Minibinder substitutions against an SCP domain-containing protein of Necator americanus

Target sequence: MNASTITILAGLSLLFITTLTNKQVEEIPTSCTRVAGKNYIKPTLRGALHIIMKKESKFFRKYDCLLEKQAEVILNNNFKLKDDRVGCDGRSPLIREYERNKTGNGRKHKIFSEGIKEWMKEFNKTKCFGIYGCSLKQLNTSFHFACAFL

Starting binder sequence: MDFEEIVMALFGPEDIIEEFPDFDVKEEAEDFLEAMEDMDKEDRKEFIKFVFKDLRSALSKKINDPKRKPKIKKILKNVEKAFQLLLKNVEK

All structures and binding effects described here were computed rather than measured, so however plausible they look, they remain predictions.

The first mutant, D31F in helix 3 of the binder, was expected to enhance affinity. The aspartate had formed salt bridges with target K42 and K108 and touched L45. In a shifted pose, the phenylalanine packed against target T44, L45, A48, K108 and H109. Covering this partly nonpolar patch probably outweighed the lost charge pairs. The mutant became the template, the design on which further substitutions were made.

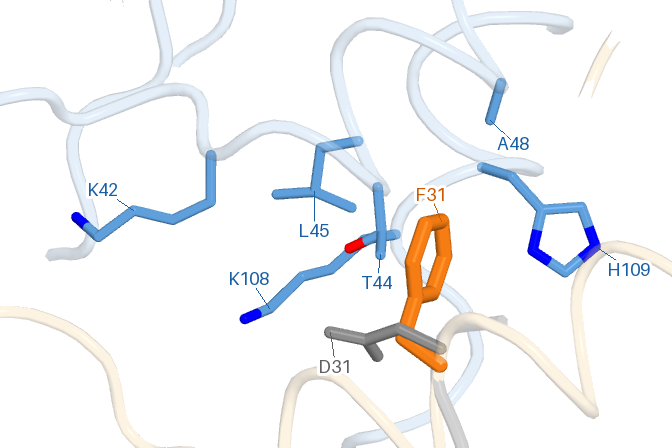
D31F with target K42, T44, L45, A48, K108 and H109 (old side chain gray, new one orange, target residues blue). Dashes in these pictures mark polar contacts in a single prediction; the discussion ignores those that don't recur across predictions.

E34K with K62R was much less likely to bind, by the model. Binder position 34 only grazed target R107 and H109 before and after, while position 62 had no stable contact. The pose moved, and binder F23 and E28 lost their packing on target K42. A lysine near R107 may have been repelled, but neither substitution was tested alone. Both were dropped.

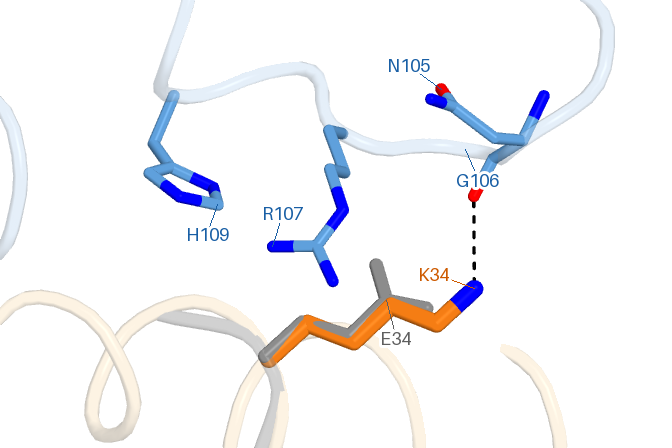
E34K near target N105, G106, R107 and H109, with the old binder superposed on the new pose.

Shortening a helix 3 side chain with E28D was expected to reduce affinity sharply. The glutamate had packed on target K42 and T44 and hydrogen-bonded to T44. The aspartate gained a salt bridge to K42 but lost T44 as the binder shifted, suggesting that charge could not make up for reach. The template kept E28.

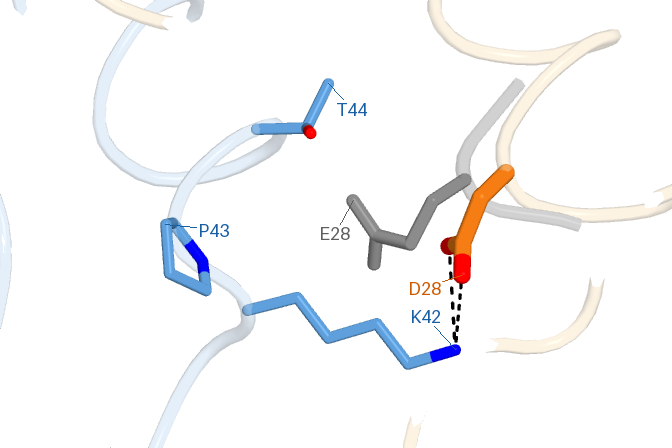
E28D beside target K42, P43 and T44.

The triple mutant E34M, E46A and F47H was far less likely to bind, and the model could not place it reliably. In helix 4 of the template, E46 had hydrogen-bonded to target H50 and paired with K54, while F47 lay against target T44, G47, A48 and I51. Alanine cannot make those polar bonds and histidine is less hydrophobic, so either may have mattered more than the marginal position 34. None was kept.

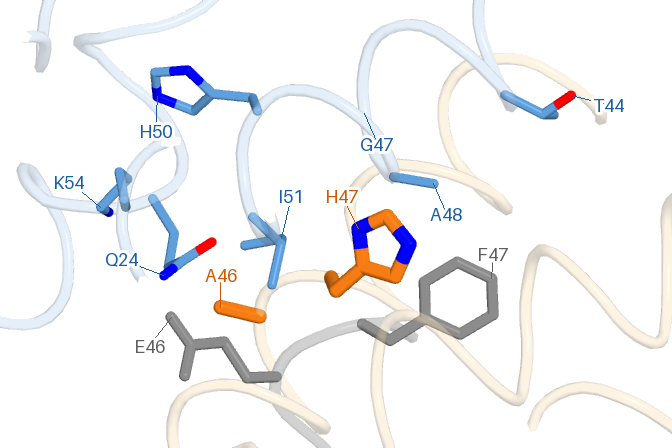
F47H and E46A with target Q24, T44, G47, A48, H50, I51 and K54.

Together, E37D, K49L and F83Y were predicted to enhance affinity. None of the old side chains had held a steady target contact. After a change in pose, binder D37 in helix 3 formed a salt bridge with target R107, binder L49 in helix 4 brushed target I28, and Y83 in helix 5 still made no lasting contact. The new charge pair was a plausible contributor, although its share was unknown. All three entered the template.

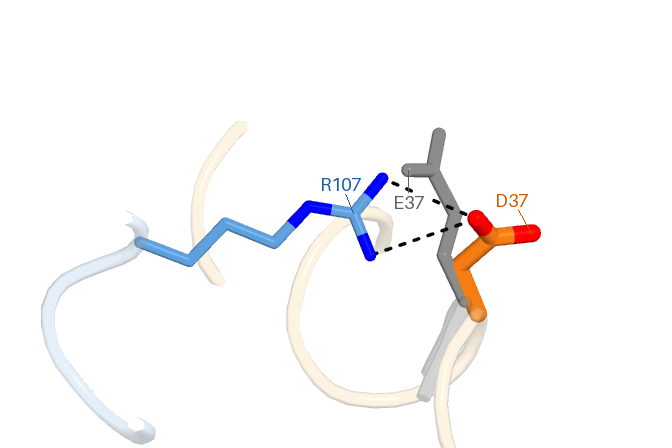
E37D and target R107.

With E28Q, the model made binding much less likely and found no dependable pose. Binder E28 had been hydrogen-bonding to both the side chain and backbone of target T44 while resting on K42. Glutamine has similar length but no charge, so, taken with E28D, this implied that the site needed a carboxylate at glutamate's reach. The template was unchanged.

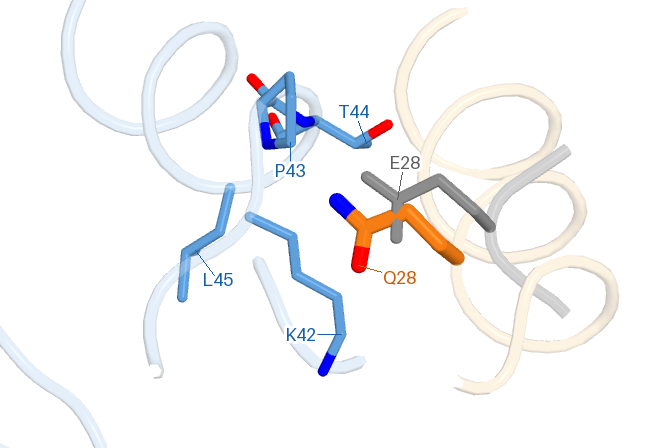
E28Q, overlaid on the earlier design's pose, with target K42, P43, T44 and L45.

Pairing A35V with F50S made the binder more likely to bind, by the model. In helix 3, alanine had scarcely reached target H109, whereas valine packed on both H109 and A48. In helix 4, phenylalanine had covered target I28, P29, R46, G47 and H50, and serine only skimmed I28, P29 and G47. The binder settled differently, with its E19 and P21 reaching target N39 and I41. The valine's fit, the room freed by the ring, or both may have helped, and the pair was carried forward.

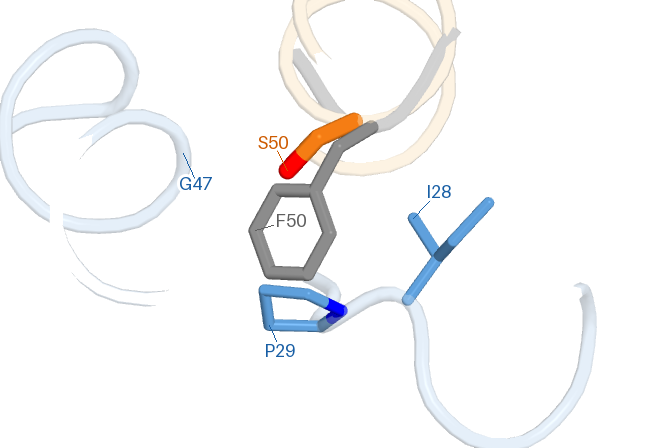
F50S near target I28, P29 and G47, with the old binder superposed on the new pose.

A large reduction in affinity was expected for F20H, F23A and E46L combined. In the binder loop before helix 3, F20 had packed on target N39, K42 and P43, but histidine kept only P43, and alanine at 23 hardly reached target K42. Binder L46 still packed against the target but lacked the hydrogen bond to H50 and salt bridge to K54. Lost loop packing and lost polar bonds were both possible causes, and the mutant was set aside.

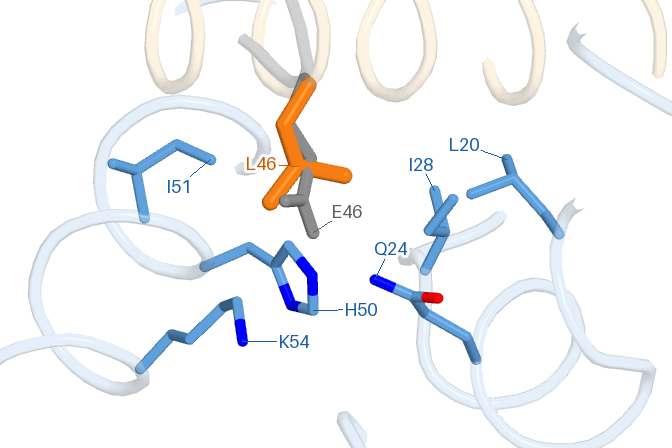
E46L among target L20, Q24, I28, H50, I51 and K54.

D54L, in binder helix 4, left the design far less likely to bind in the model. Leucine preserved the packing on target T30, S31 and P43, but could not replace the aspartate's hydrogen bond to the S31 backbone or its salt bridge with R46. Those polar interactions appeared to be what the position was worth, and the template retained D54.

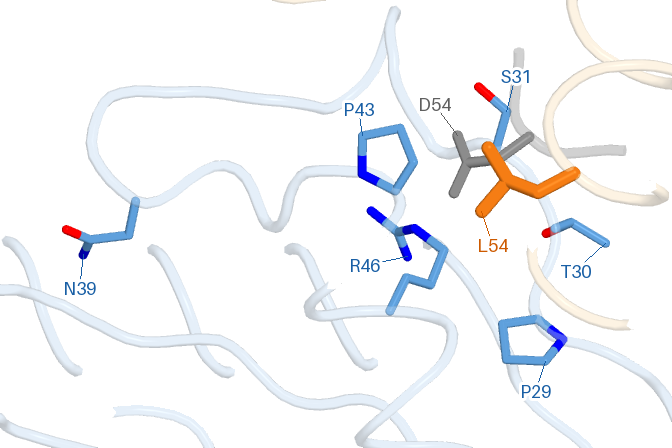
D54L with target P29, T30, S31, N39, P43 and R46.

The mutant carrying E34Y, L49E and L87M was expected to have greatly reduced affinity, and its pose was uncertain. Binder E34 had rested on target R107 and binder L49 on target I28, while L87 had no regular contact. A bulky ring by the arginine or a charge by the isoleucine could have been unfavorable, as could a change within the binder's own fold. It was not adopted.

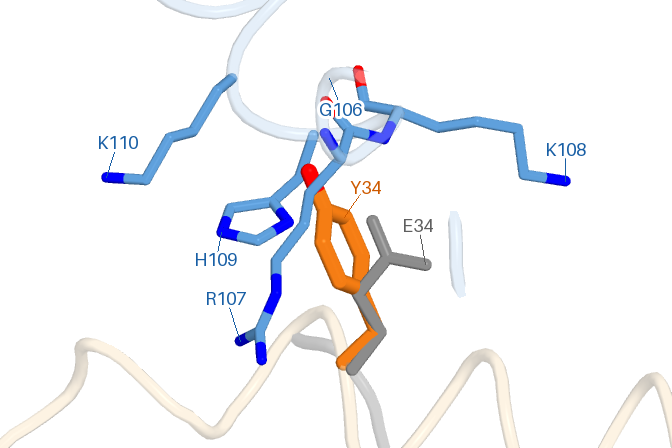
E34Y, overlaid on the earlier design's pose, with target G106, R107, K108, H109 and K110.

D38Y, F47G and E80V together were much less likely to bind, by the model, which gave no trustworthy complex. Binder D38 in helix 3 had bridged to target R107 and K110 and hydrogen-bonded to H109, and tyrosine lacks that charge. Glycine at 47 removed the ring covering target T44, G47 and A48, and may also have weakened helix 4. E80 had made no stable contact. The effects could not be separated, and all three were discarded.

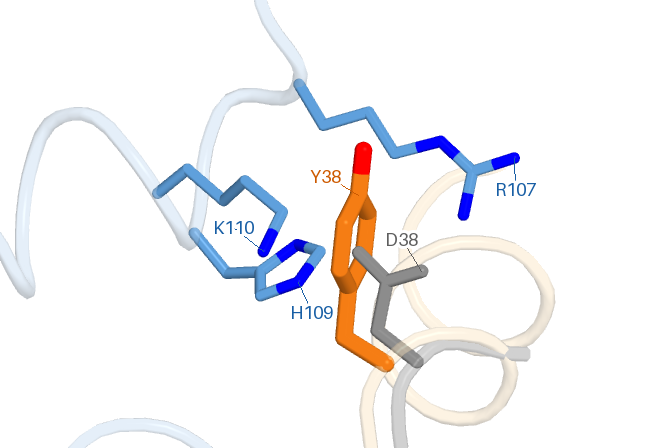
D38Y, overlaid on the earlier design's pose, beside target R107, H109 and K110.

Adding a hydroxyl through F31Y was expected to reduce affinity greatly. Of the phenylalanine's partners, target T44, L45, K108 and H109, tyrosine kept only K108, and binder D37 lost its salt bridge to target R107. The site seemed to suit a fully nonpolar ring, with little room for a polar tip. F31 stayed.

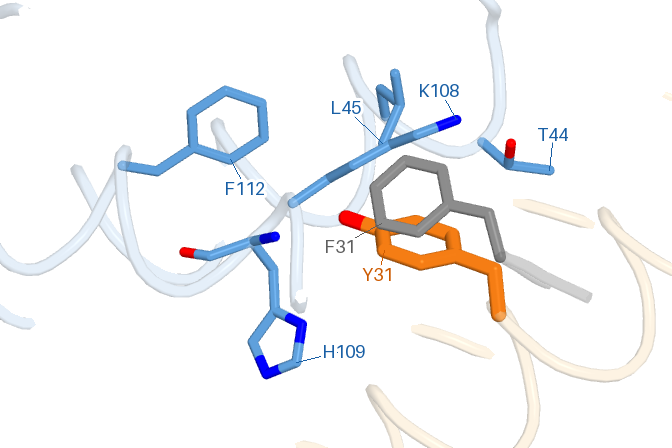
F31Y with target T44, L45, K108, H109 and F112.

E34D with K53L left predicted affinity about the same. Binder D34 made a salt bridge to target R107 and a hydrogen bond to H109, where glutamate had only packed on R107. In helix 4, leucine gave up the lysine's hydrogen bonds to the backbone of target V25 and I28. Gain and loss may have cancelled, and the template stood.

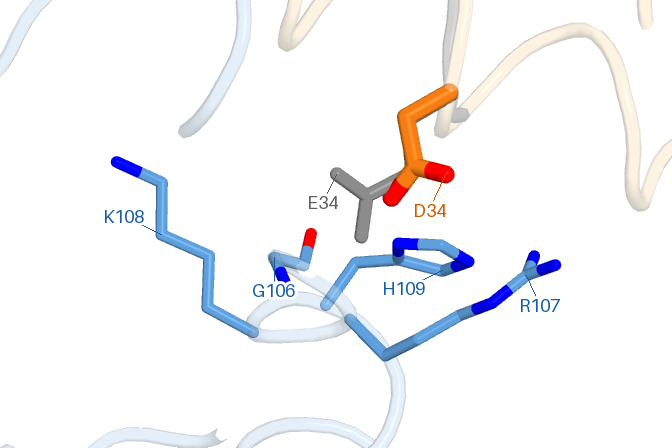
E34D near target G106, R107, K108 and H109.

For F31W, D38W and D54H, binding was far less likely, by the model, and no convincing pose emerged. Tryptophan enlarged the binder ring that had fitted against target L45 and H109. The other two substitutions removed the carboxylates paired with target R107, K110 and R46. Any of these could have contributed, and none was retained.

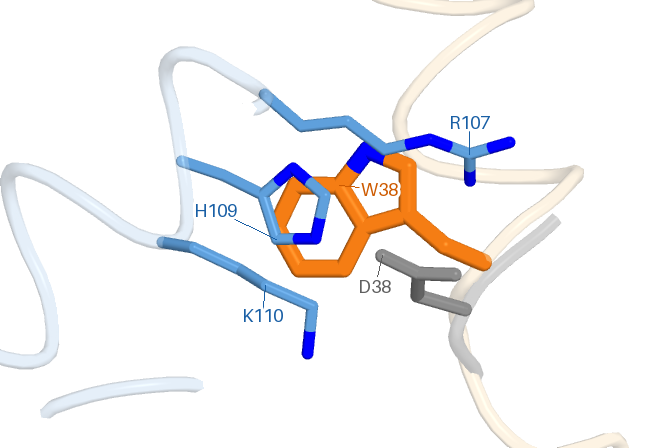
D38W, overlaid on the earlier design's pose, with target R107, H109 and K110.

Combining D24K with E28Q was expected to reduce affinity severely, leaving the binder without a reliable placement. Binder loop residue D24 had no steady contact, whereas E28 still hydrogen-bonded to target T44. E28Q alone had behaved similarly in an earlier template, so it was probably sufficient here. Both were left out.

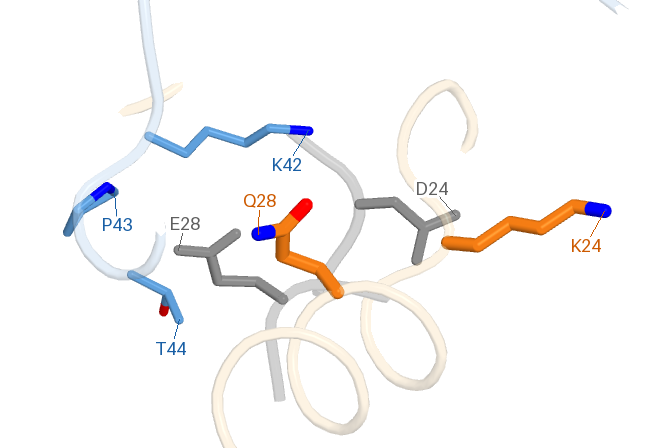
E28Q and D24K, overlaid on the earlier design's pose, with target K42, P43 and T44.

The E19S and Y83W mutant was about as likely to bind as the template, by the model. Position 19, in binder helix 2, kept its backbone hydrogen bond to target N39, apparently indifferent to the side chain swap. Neither aromatic residue at 83 contacted the target consistently. The template was kept.

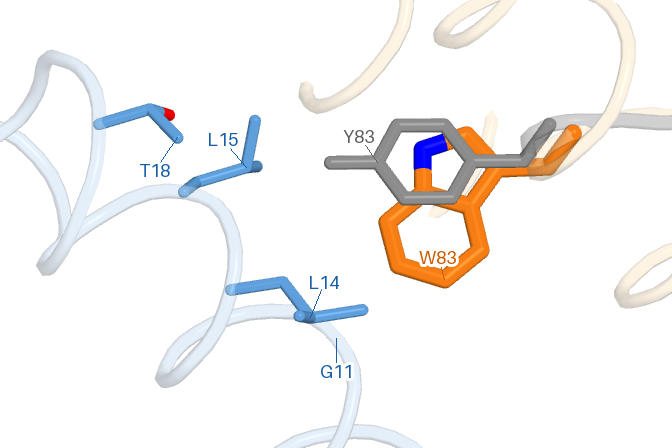
Y83W with target G11, L14, L15 and T18.

The best design overall carried D31F, A35V, E37D, K49L, F50S and F83Y. It was far more likely to bind than the starting design, by the model, and its interface was predicted with confidence.

Final binder sequence: MDFEEIVMALFGPEDIIEEFPDFDVKEEAEFFLEVMDDMDKEDRKEFILSVFKDLRSALSKKINDPKRKPKIKKILKNVEKAYQLLLKNVEK

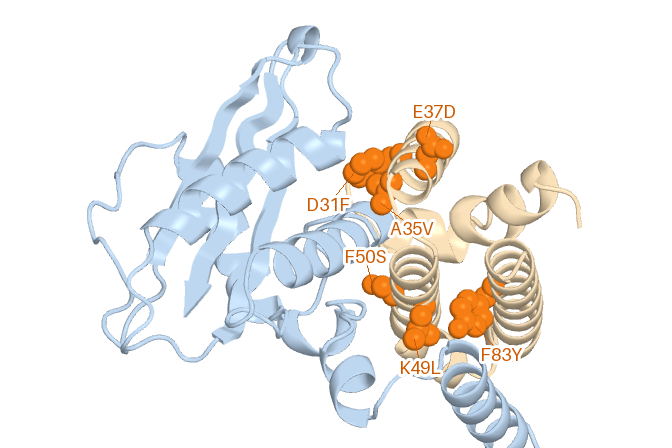
The final complex, with the target pale blue, the binder pale orange and the side chains that differ from the start as orange spheres.

The predictions favored nonpolar packing on the target helix around T44, L45 and A48, bordered by acidic groups facing the target's basic residues. Single substitutions gave the clearest guidance. Binder position 31 favored phenylalanine over aspartate or tyrosine, position 28 needed glutamate to engage target T44, and position 54 favored aspartate over leucine against target S31 and R46.

Combined substitutions offered weaker support for acidic binder residues at 34, 37 and 38, facing target R107, H109 and K110, and for binder E46, facing target H50 and K54. They were also consistent with keeping the binder's phenylalanines at 20, 23 and 47, valine at 35, leucine at 49 and a small residue at 50. The predictions argued against shortening or neutralizing binder E28, adding a polar tip to F31, and trading salt-bridging carboxylates for hydrophobic bulk.